# Mutating a nanobody against the CUB domain of mouse complement C1r subcomponent-like protein

Target sequence: SVLLAQQSPQQLTSPGYPEPYLKGQESHTDIEAPEGFAVRLTFQDFDLEPSPDCEGDSVTISTGGTDATRLCGRQGSPLGNPPGHREFVSSGRSLRLTFQAHSSSKSKITHLHKGFLALYQAV

Starting nanobody, numbered sequentially: QWQLVESGGGLVQAGGSLRLSCTASGFTFRSYSFGWYRQTAGNEREWVAFIINIGSTTYADSVKGRFTISRDNAKNTVYLQMNSLKPEDTAVYYCAAQSLNDNSTSWGQGTPVTVSS

Predicted structure:
């Protein structure tokens, strides 16, 4: 999907938040700011199943550079790579967020992770 | 049907304090994020503060350190504690409830705040 950032904060959540996300869910979101602005995104709540290098369930943030940041785990936990209080600011007008909840359901108990709530805005 | 009712506005001298309340009636208070906005005549509403369902907060730069948003889920009420008020804070203050997942917004009627020199 494509979202337009405004100077007031707006919400973006994983599917079904705050209920636990389902395995096999995937979403791709492009956030675009008006000309002359960048997108700032912060996570207010974050709870994904942790995994090494976030190779399982993940949120991936691309700010317009060559690298993307992969996130997983729970705020305050040392496991995974949760976002903490980091601000993600795009280098241009556009920021991409990809949520992937796939794999490993067979070895895991059913549910348990809320997904995320982020705020985005044009800056 | 959602209903938001603000209260606590009034006249206060600069440097003073007020606490605004916003009582929500509706299906699921715990499932919503809430914000405070303010508006002066002839201008667009300005975002002031935001609190999500689990209590994390954010503030506009103009009010950081002076205003505090909080929520009491048992009372279905959101508060805005406004300290060190300035004449520039004079506005009608609106409570807003924002649905998770679709960003639809429900607004209260507003409560006027006047800060005099």
């Amino acid at each position: 999907s494509v979202l337009l950032a405004q100077q007031s904060p707006q919400q973006l959540t994983s599917p079904g938040y705050p209920e636990p996300y389902l395995k096999g869910q995937e979403s791709h979101t492009d956030i675009e700011a008006p000309e002359g602005f960048a997108v700032r995104l912060t996570f207010q709540d974050f709870d994904l199943e942790p995994s090494p290098d976030c190779e399982g369930d993940s949120v991936t943030i691309s700010t317009g550079g060559t690298d993307a940041t992969r996130l997983c785990g729970r705020q305050g936990s040392p496991l995974g790579n949760p976002p903490g209080h980091r601000e993600f600011v795009s280098s241009g007008r556009s920021l991409r967020l990809t949520f992937q909840a796939h794999s490993s359901s067979k070895s895991k108990i059913t549910h348990l992770h809320k997904g995320f709530l982020a705020l985005y805005q044009a800056v | 049907q959602w209903q938001l009712v603000e209260s606590g506005g009034g006249l206060v001298q600069a440097g003073g304090s007020l606490r605004l309340s916003c009582t929500a009636s509706g299906f699921t208070f715990r499932s919503y994020s809430f914000g405070w906005y303010r508006q002066t005549a002839g201008n667009e509403r300005e975002w002031v503060a935001f609190i999500i369902n689990i209590g994390s907060t954010t503030y506009a730069d103009s009010v950081k350190g002076r205003f505090t948003i909080s929520r009491d889920n048992a009372k279905n009420t959101v508060y805005l504690q406004m300290n060190s008020l300035k004449p520039e804070d004079t506005a009608v203050y609106y409570c807003a409830a924002q649905s998770l997942n679709d960003n639809s917004t429900s607004w209260g009627q507003g409560t006027p705040v006047t800060v005099s020199s």

All structures and binding changes described here were computed predictions, not laboratory measurements.

## Step 1: p.Ser56Gln + p.Thr57Gln + p.Asn101Tyr + p.Asn103His

These mutations moved predicted binding downward from the starting nanobody, which remained the working design. Originally, binder Ser56 hydrogen-bonded to target Gln44, and binder Asn103 to the backbone of target Gln11, while binder Thr57 and Asn101 made little or no contact. The variant could not be placed reliably, and no single mutation could be blamed.

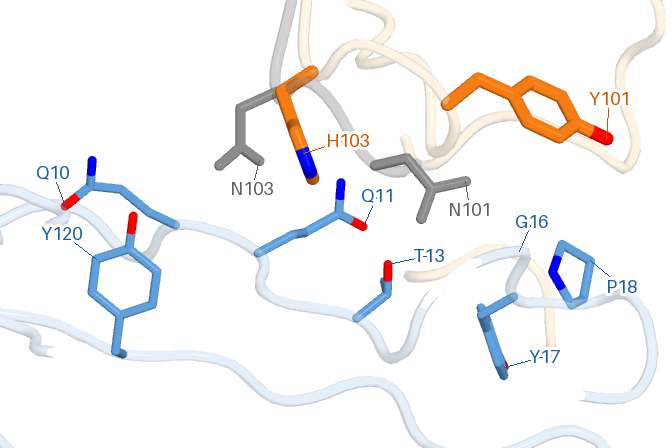
The p.Asn103His and p.Asn101Tyr sites with target Gln11, Thr13 and Tyr17; old side chains are gray, new ones orange and target residues blue. Throughout, dashed lines are the polar contacts of just the one model drawn; a bond that most other predictions lack is treated as absent in the text.

## Step 2: p.Asn103Tyr

Applied alone, p.Asn103Tyr yielded a looser predicted binder and was dropped. The asparagine had rested against target Gln11 while bonding to its backbone. A bulky ring probably could not reproduce that close polar fit, although the variant's own contacts were uncertain.

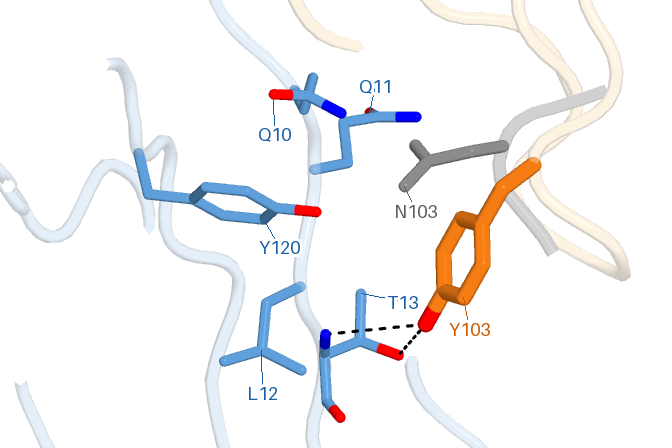
The p.Asn103Tyr site with target Gln10, Gln11 and Tyr120.

## Step 3: p.Asn53His

For this variant, predicted affinity rose sharply, and it became the working design. In the binder's CDR2 loop, Asn53 had only grazed target Tyr17, Pro18 and Leu117. Histidine lay against target Tyr17 and hydrogen-bonded to it, suggesting that a larger, polar ring bridged a gap. At target Gln11, binder Asn103 gained a hydrogen bond while binder Gln98 lost its packing.

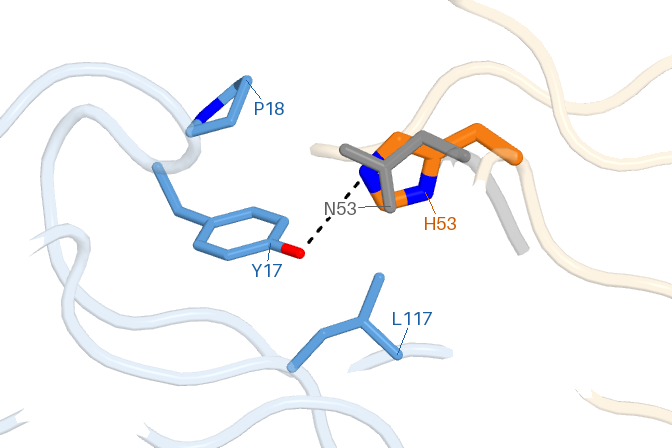
The p.Asn53His site with target Tyr17, Pro18 and Leu117.

## Step 4: p.Phe50Asp + p.Ile52Leu + p.Thr58Leu + p.Leu100Ile

This combination seemed to hurt predicted binding badly and was discarded. Binder Phe50 had covered target Pro9, Gln11 and Leu119, and binder Ile52 had met target Gln44, Leu117 and Leu119. Binder Leu100 had touched target Pro18, whereas binder Thr58 was peripheral. No dependable complex emerged. Placing a charge on this largely nonpolar patch was plausibly costly, but the aspartate was not tested alone.

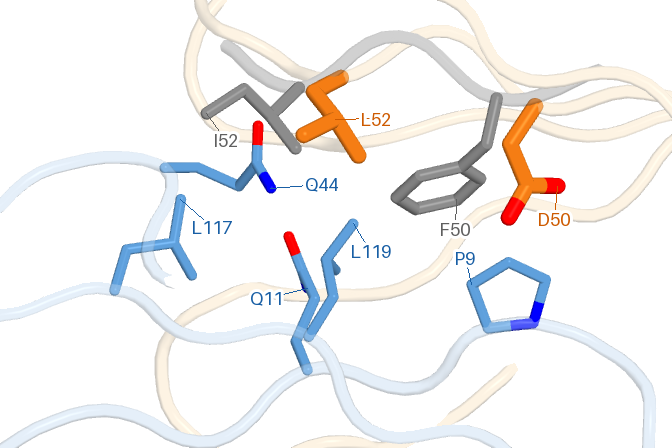
The p.Ile52Leu and p.Phe50Asp sites with target Pro9, Gln11, Gln44 and Leu119.

## Step 5: p.Asn101Glu

Introducing p.Asn101Glu into CDR3 greatly lowered predicted affinity, so it was rejected. The asparagine had hydrogen-bonded to target Thr13, but glutamate found no lasting partner. Binder Ser99 lost its backbone bond to target Gln11, and binder Phe50 left target Pro9, although binder Gln98 regained contact with target Gln11. The longer, charged side chain may have unsettled the loop.

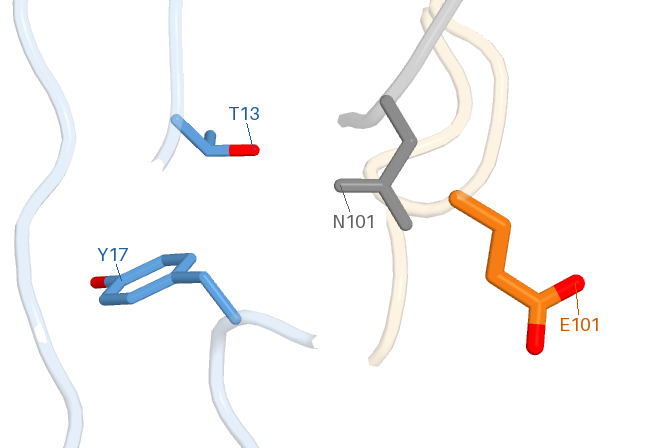
The p.Asn101Glu site with target Thr13 and Tyr17.

## Step 6: p.Ile52Val + p.Ile54Thr + p.Asn101Phe + p.Asn103Met

Computed affinity declined for this variant, and the working design stood. Binder Val52 kept the isoleucine's contacts, but binder Thr54 largely withdrew from target Asp45. Binder Phe101 and Met103 lost the asparagines' hydrogen bonds to target Thr13 and Gln11, and the backbone bond from binder Ser99 also disappeared. Any of these losses could have contributed.

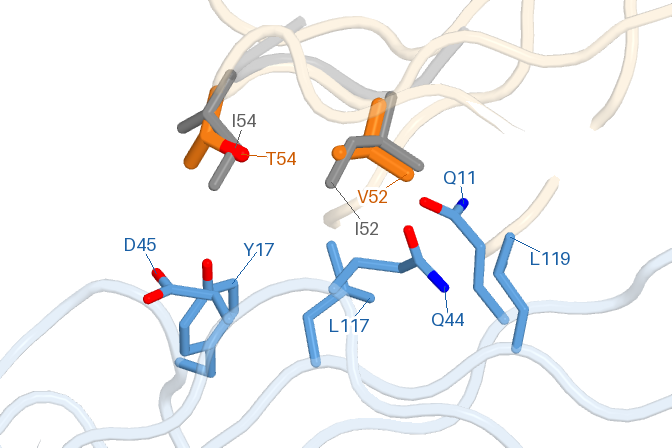
The p.Ile52Val and p.Ile54Thr sites with target Gln44, Asp45, Leu117 and Leu119.

## Step 7: p.Asn101Leu

With p.Asn101Leu, the direction of predicted binding was downward, and asparagine stayed. Leucine gave up the bond to target Thr13 without settling against the target, though binder Tyr37 picked up target Ser8. As with glutamate, a larger side chain apparently suited this loop position poorly.

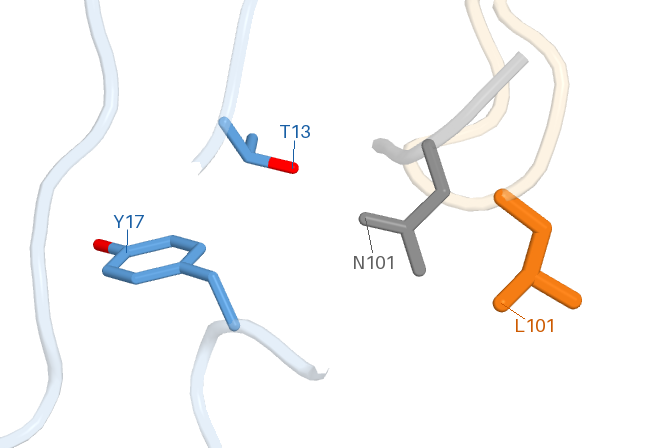
The p.Asn101Leu site with target Thr13 and Tyr17.

## Step 8: p.Ser33Leu + p.His53Leu + p.Thr58Ile + p.Asn103Gln

Together, these mutations yielded a much looser predicted binder and were set aside. Binder Leu33 and Leu53 still touched target Gln11 and Tyr17, respectively, but their side chains could not hydrogen-bond. Binder Ile58 reached target Leu119, while binder Gln103 left target Gln11 for Leu3 and Tyr120. Binder Ser56 and Ser99 lost their bonds too, so the added nonpolar contact perhaps could not repay a disrupted polar network.

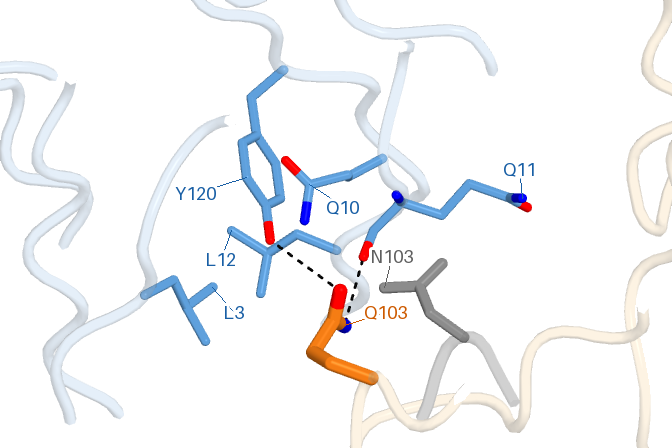
The p.Asn103Gln site with target Leu3, Gln11 and Tyr120.

## Step 9: p.Phe50Thr

Relative to the working design, modelled affinity fell steeply, and phenylalanine was retained. The variant had no trustworthy position on the target. Threonine was probably too small to replace the ring across target Pro9, Gln11 and Leu119.

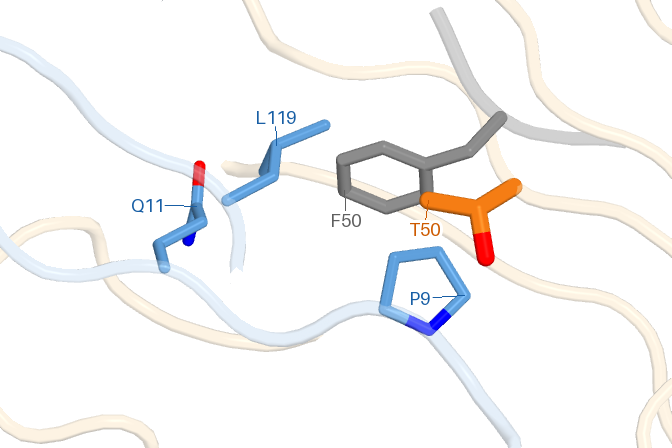
The p.Phe50Thr site with target Pro9, Gln11 and Leu119.

## Step 10: p.Phe50Asn

This change seemed to hurt predicted binding severely and was also dropped. Again, the binding arrangement was unresolved. Asparagine, like threonine, is neutral, so losing the broad nonpolar face over target Pro9 and Leu119 appeared damaging even without the charge introduced in step 4.

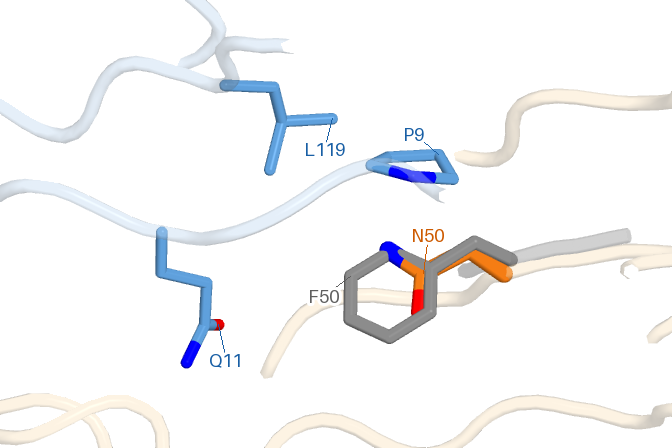
The p.Phe50Asn site with target Pro9, Gln11 and Leu119.

## Step 11: p.Ile52Leu + p.Ser56Gly

Introducing this pair kept predicted affinity about the same, and it was not adopted. Binder Leu52 traded target Leu117 for Gln11, and binder Gly56 lost the serine's bond to target Gln44. Binder His53 and Ile54 released target Tyr17 and Asp45. New contacts from binder Tyr37 and Leu100 to target Ser8 and Thr13, respectively, may have compensated.

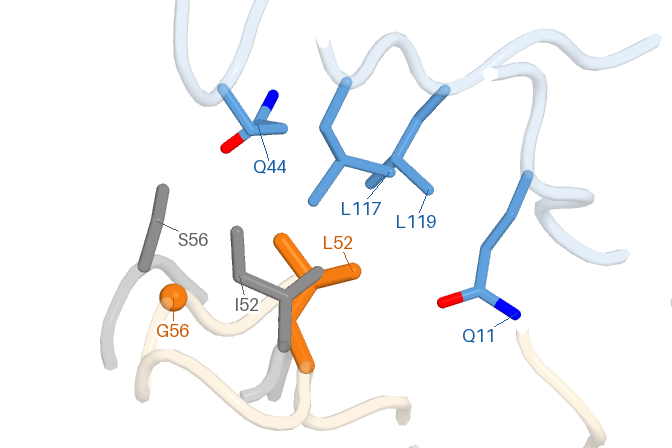
The p.Ile52Leu and p.Ser56Gly sites with target Gln11, Gln44, Leu117 and Leu119.

## Step 12: p.Ser33Gly + p.His53Asn + p.Ser56Asp + p.Leu100Arg

For this variant, expected affinity declined sharply, and nothing was carried forward. The mutations removed a hydroxyl bonded to target Gln11, reversed step 3, and put charges where the binder had met target Gln44 and Pro18. Without a credible model of the complex or separate tests, the loss could not be apportioned.

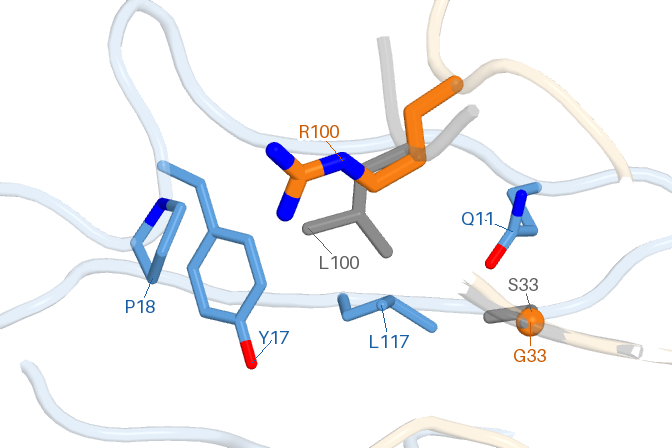
The p.Leu100Arg and p.Ser33Gly sites, with the variant superimposed on the earlier design's pose, and target Gln11, Tyr17 and Pro18.

## Step 13: p.Asn101Gly

This mutation moved predicted binding upward and entered the working design. Glycine lost the bond to target Thr13, which was evidently dispensable. Binder Asp102 gained a backbone bond to target Gln11, and binder Asn103 exchanged a bond to that glutamine for contact with target Gln10. Binder Phe50 slipped off target Pro9. Glycine's small size and flexibility may have let the loop settle as glutamate and leucine could not.

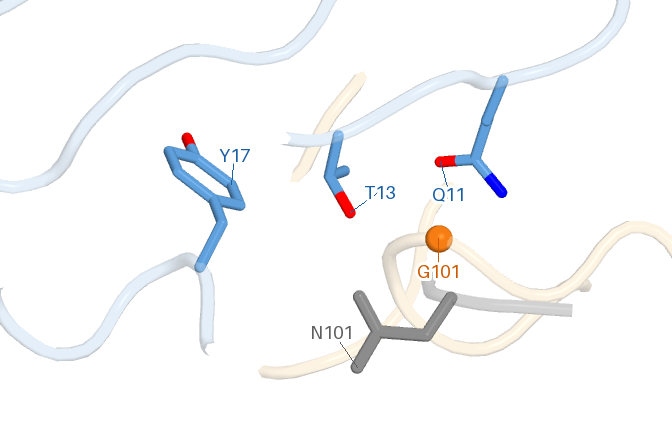
The p.Asn101Gly site with target Gln11, Thr13 and Tyr17.

## Step 14: p.Ile52Thr + p.Thr58Val + p.Gln98Thr + p.Asp102Ser

Applied together, these mutations yielded a tighter predicted binder, the new working design. Binder Thr52 added target Leu119 to its contacts with target Gln44 and Leu117. Binder Val58, with a methyl replacing a hydroxyl, kept target Leu119 and reached target Pro9, which binder Phe50 also regained. Binder Thr98 and Ser102 lacked their predecessors' bonds to target Gln11. Better nonpolar coverage possibly outweighed those losses, though no mutation could be credited individually.

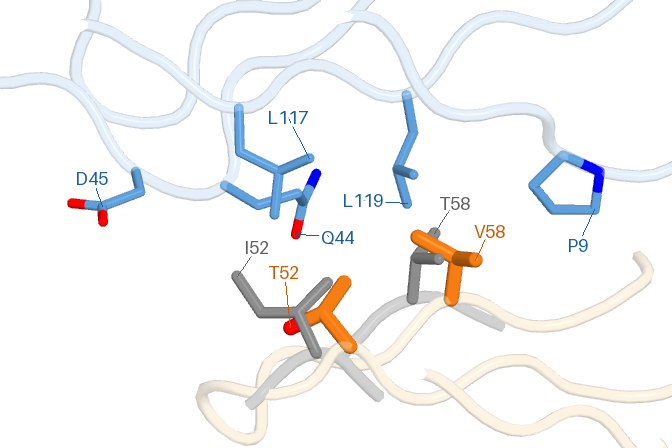
The p.Ile52Thr and p.Thr58Val sites with target Pro9, Gln44, Leu117 and Leu119.

## Step 15: p.Leu100Ile + p.Thr105Leu

Predicted affinity rose relative to the working design, and both mutations were kept. Binder Leu100 had by now only skimmed the surface, whereas isoleucine, branching nearer the backbone, nestled against target Tyr17 and Pro18. Binder Ser102 gained a backbone bond to target Gln11. Binder position 105 made no persistent contact before or after, but an indirect contribution remained possible.

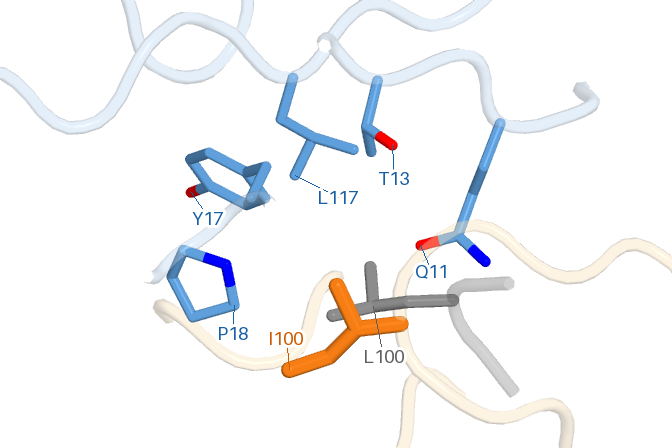
The p.Leu100Ile site with target Gln11, Tyr17 and Pro18.

## Step 16: p.His53Tyr

This change seemed to do essentially nothing to predicted binding, so histidine stayed. Histidine now leaned on target Tyr17 without a hydrogen bond. Tyrosine kept that contact, restored the bond and reached target Leu117. These richer contacts did not explain the level outcome.

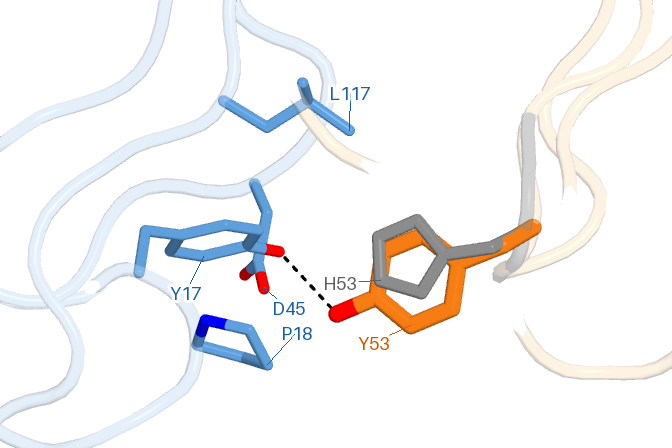
The p.His53Tyr site with target Tyr17, Pro18 and Leu117.

## The final design

The best design came from step 15. It carried p.Ile52Thr + p.Asn53His + p.Thr58Val + p.Gln98Thr + p.Leu100Ile + p.Asn101Gly + p.Asp102Ser + p.Thr105Leu and was predicted to bind far better than the start, with a confidently modelled interface.

Final sequence: QWQLVESGGGLVQAGGSLRLSCTASGFTFRSYSFGWYRQTAGNEREWVAFITHIGSTVYADSVKGRFTISRDNAKNTVYLQMNSLKPEDTAVYYCAATSIGSNSLSWGQGTPVTVSS

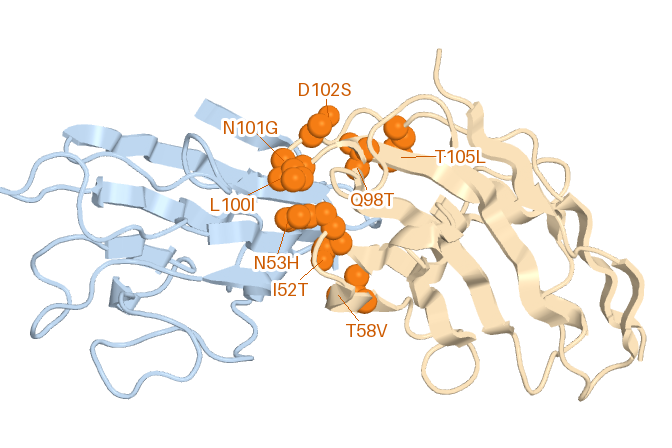
The final complex, with the target pale blue, the binder pale orange and side chains differing from the start as orange spheres.

## What the predictions favored

The predictions favored covering target Pro9 and Leu119 with binder Phe50, supported by binder Trp47 and Val58. Nearby, binder Thr52, Ile54 and Ser56 covered target Gln44, Asp45 and Leu117. Target Tyr17 suited a polar aromatic ring, histidine or tyrosine, at binder position 53, with nonpolar binder Ile100 spanning target Tyr17 and Pro18.

Target Gln11 was the polar hub, held by binder Ser33 and Asn103 and by backbone bonds from binder Ser99 and Ser102. Short polar side chains suited this network, with glycine preferred at binder position 101. The binder changes to avoid were small polar replacements for Phe50, larger residues at 101, a bulky ring at 103 and, less certainly, replacing several hydrogen-bonding side chains with nonpolar ones at once.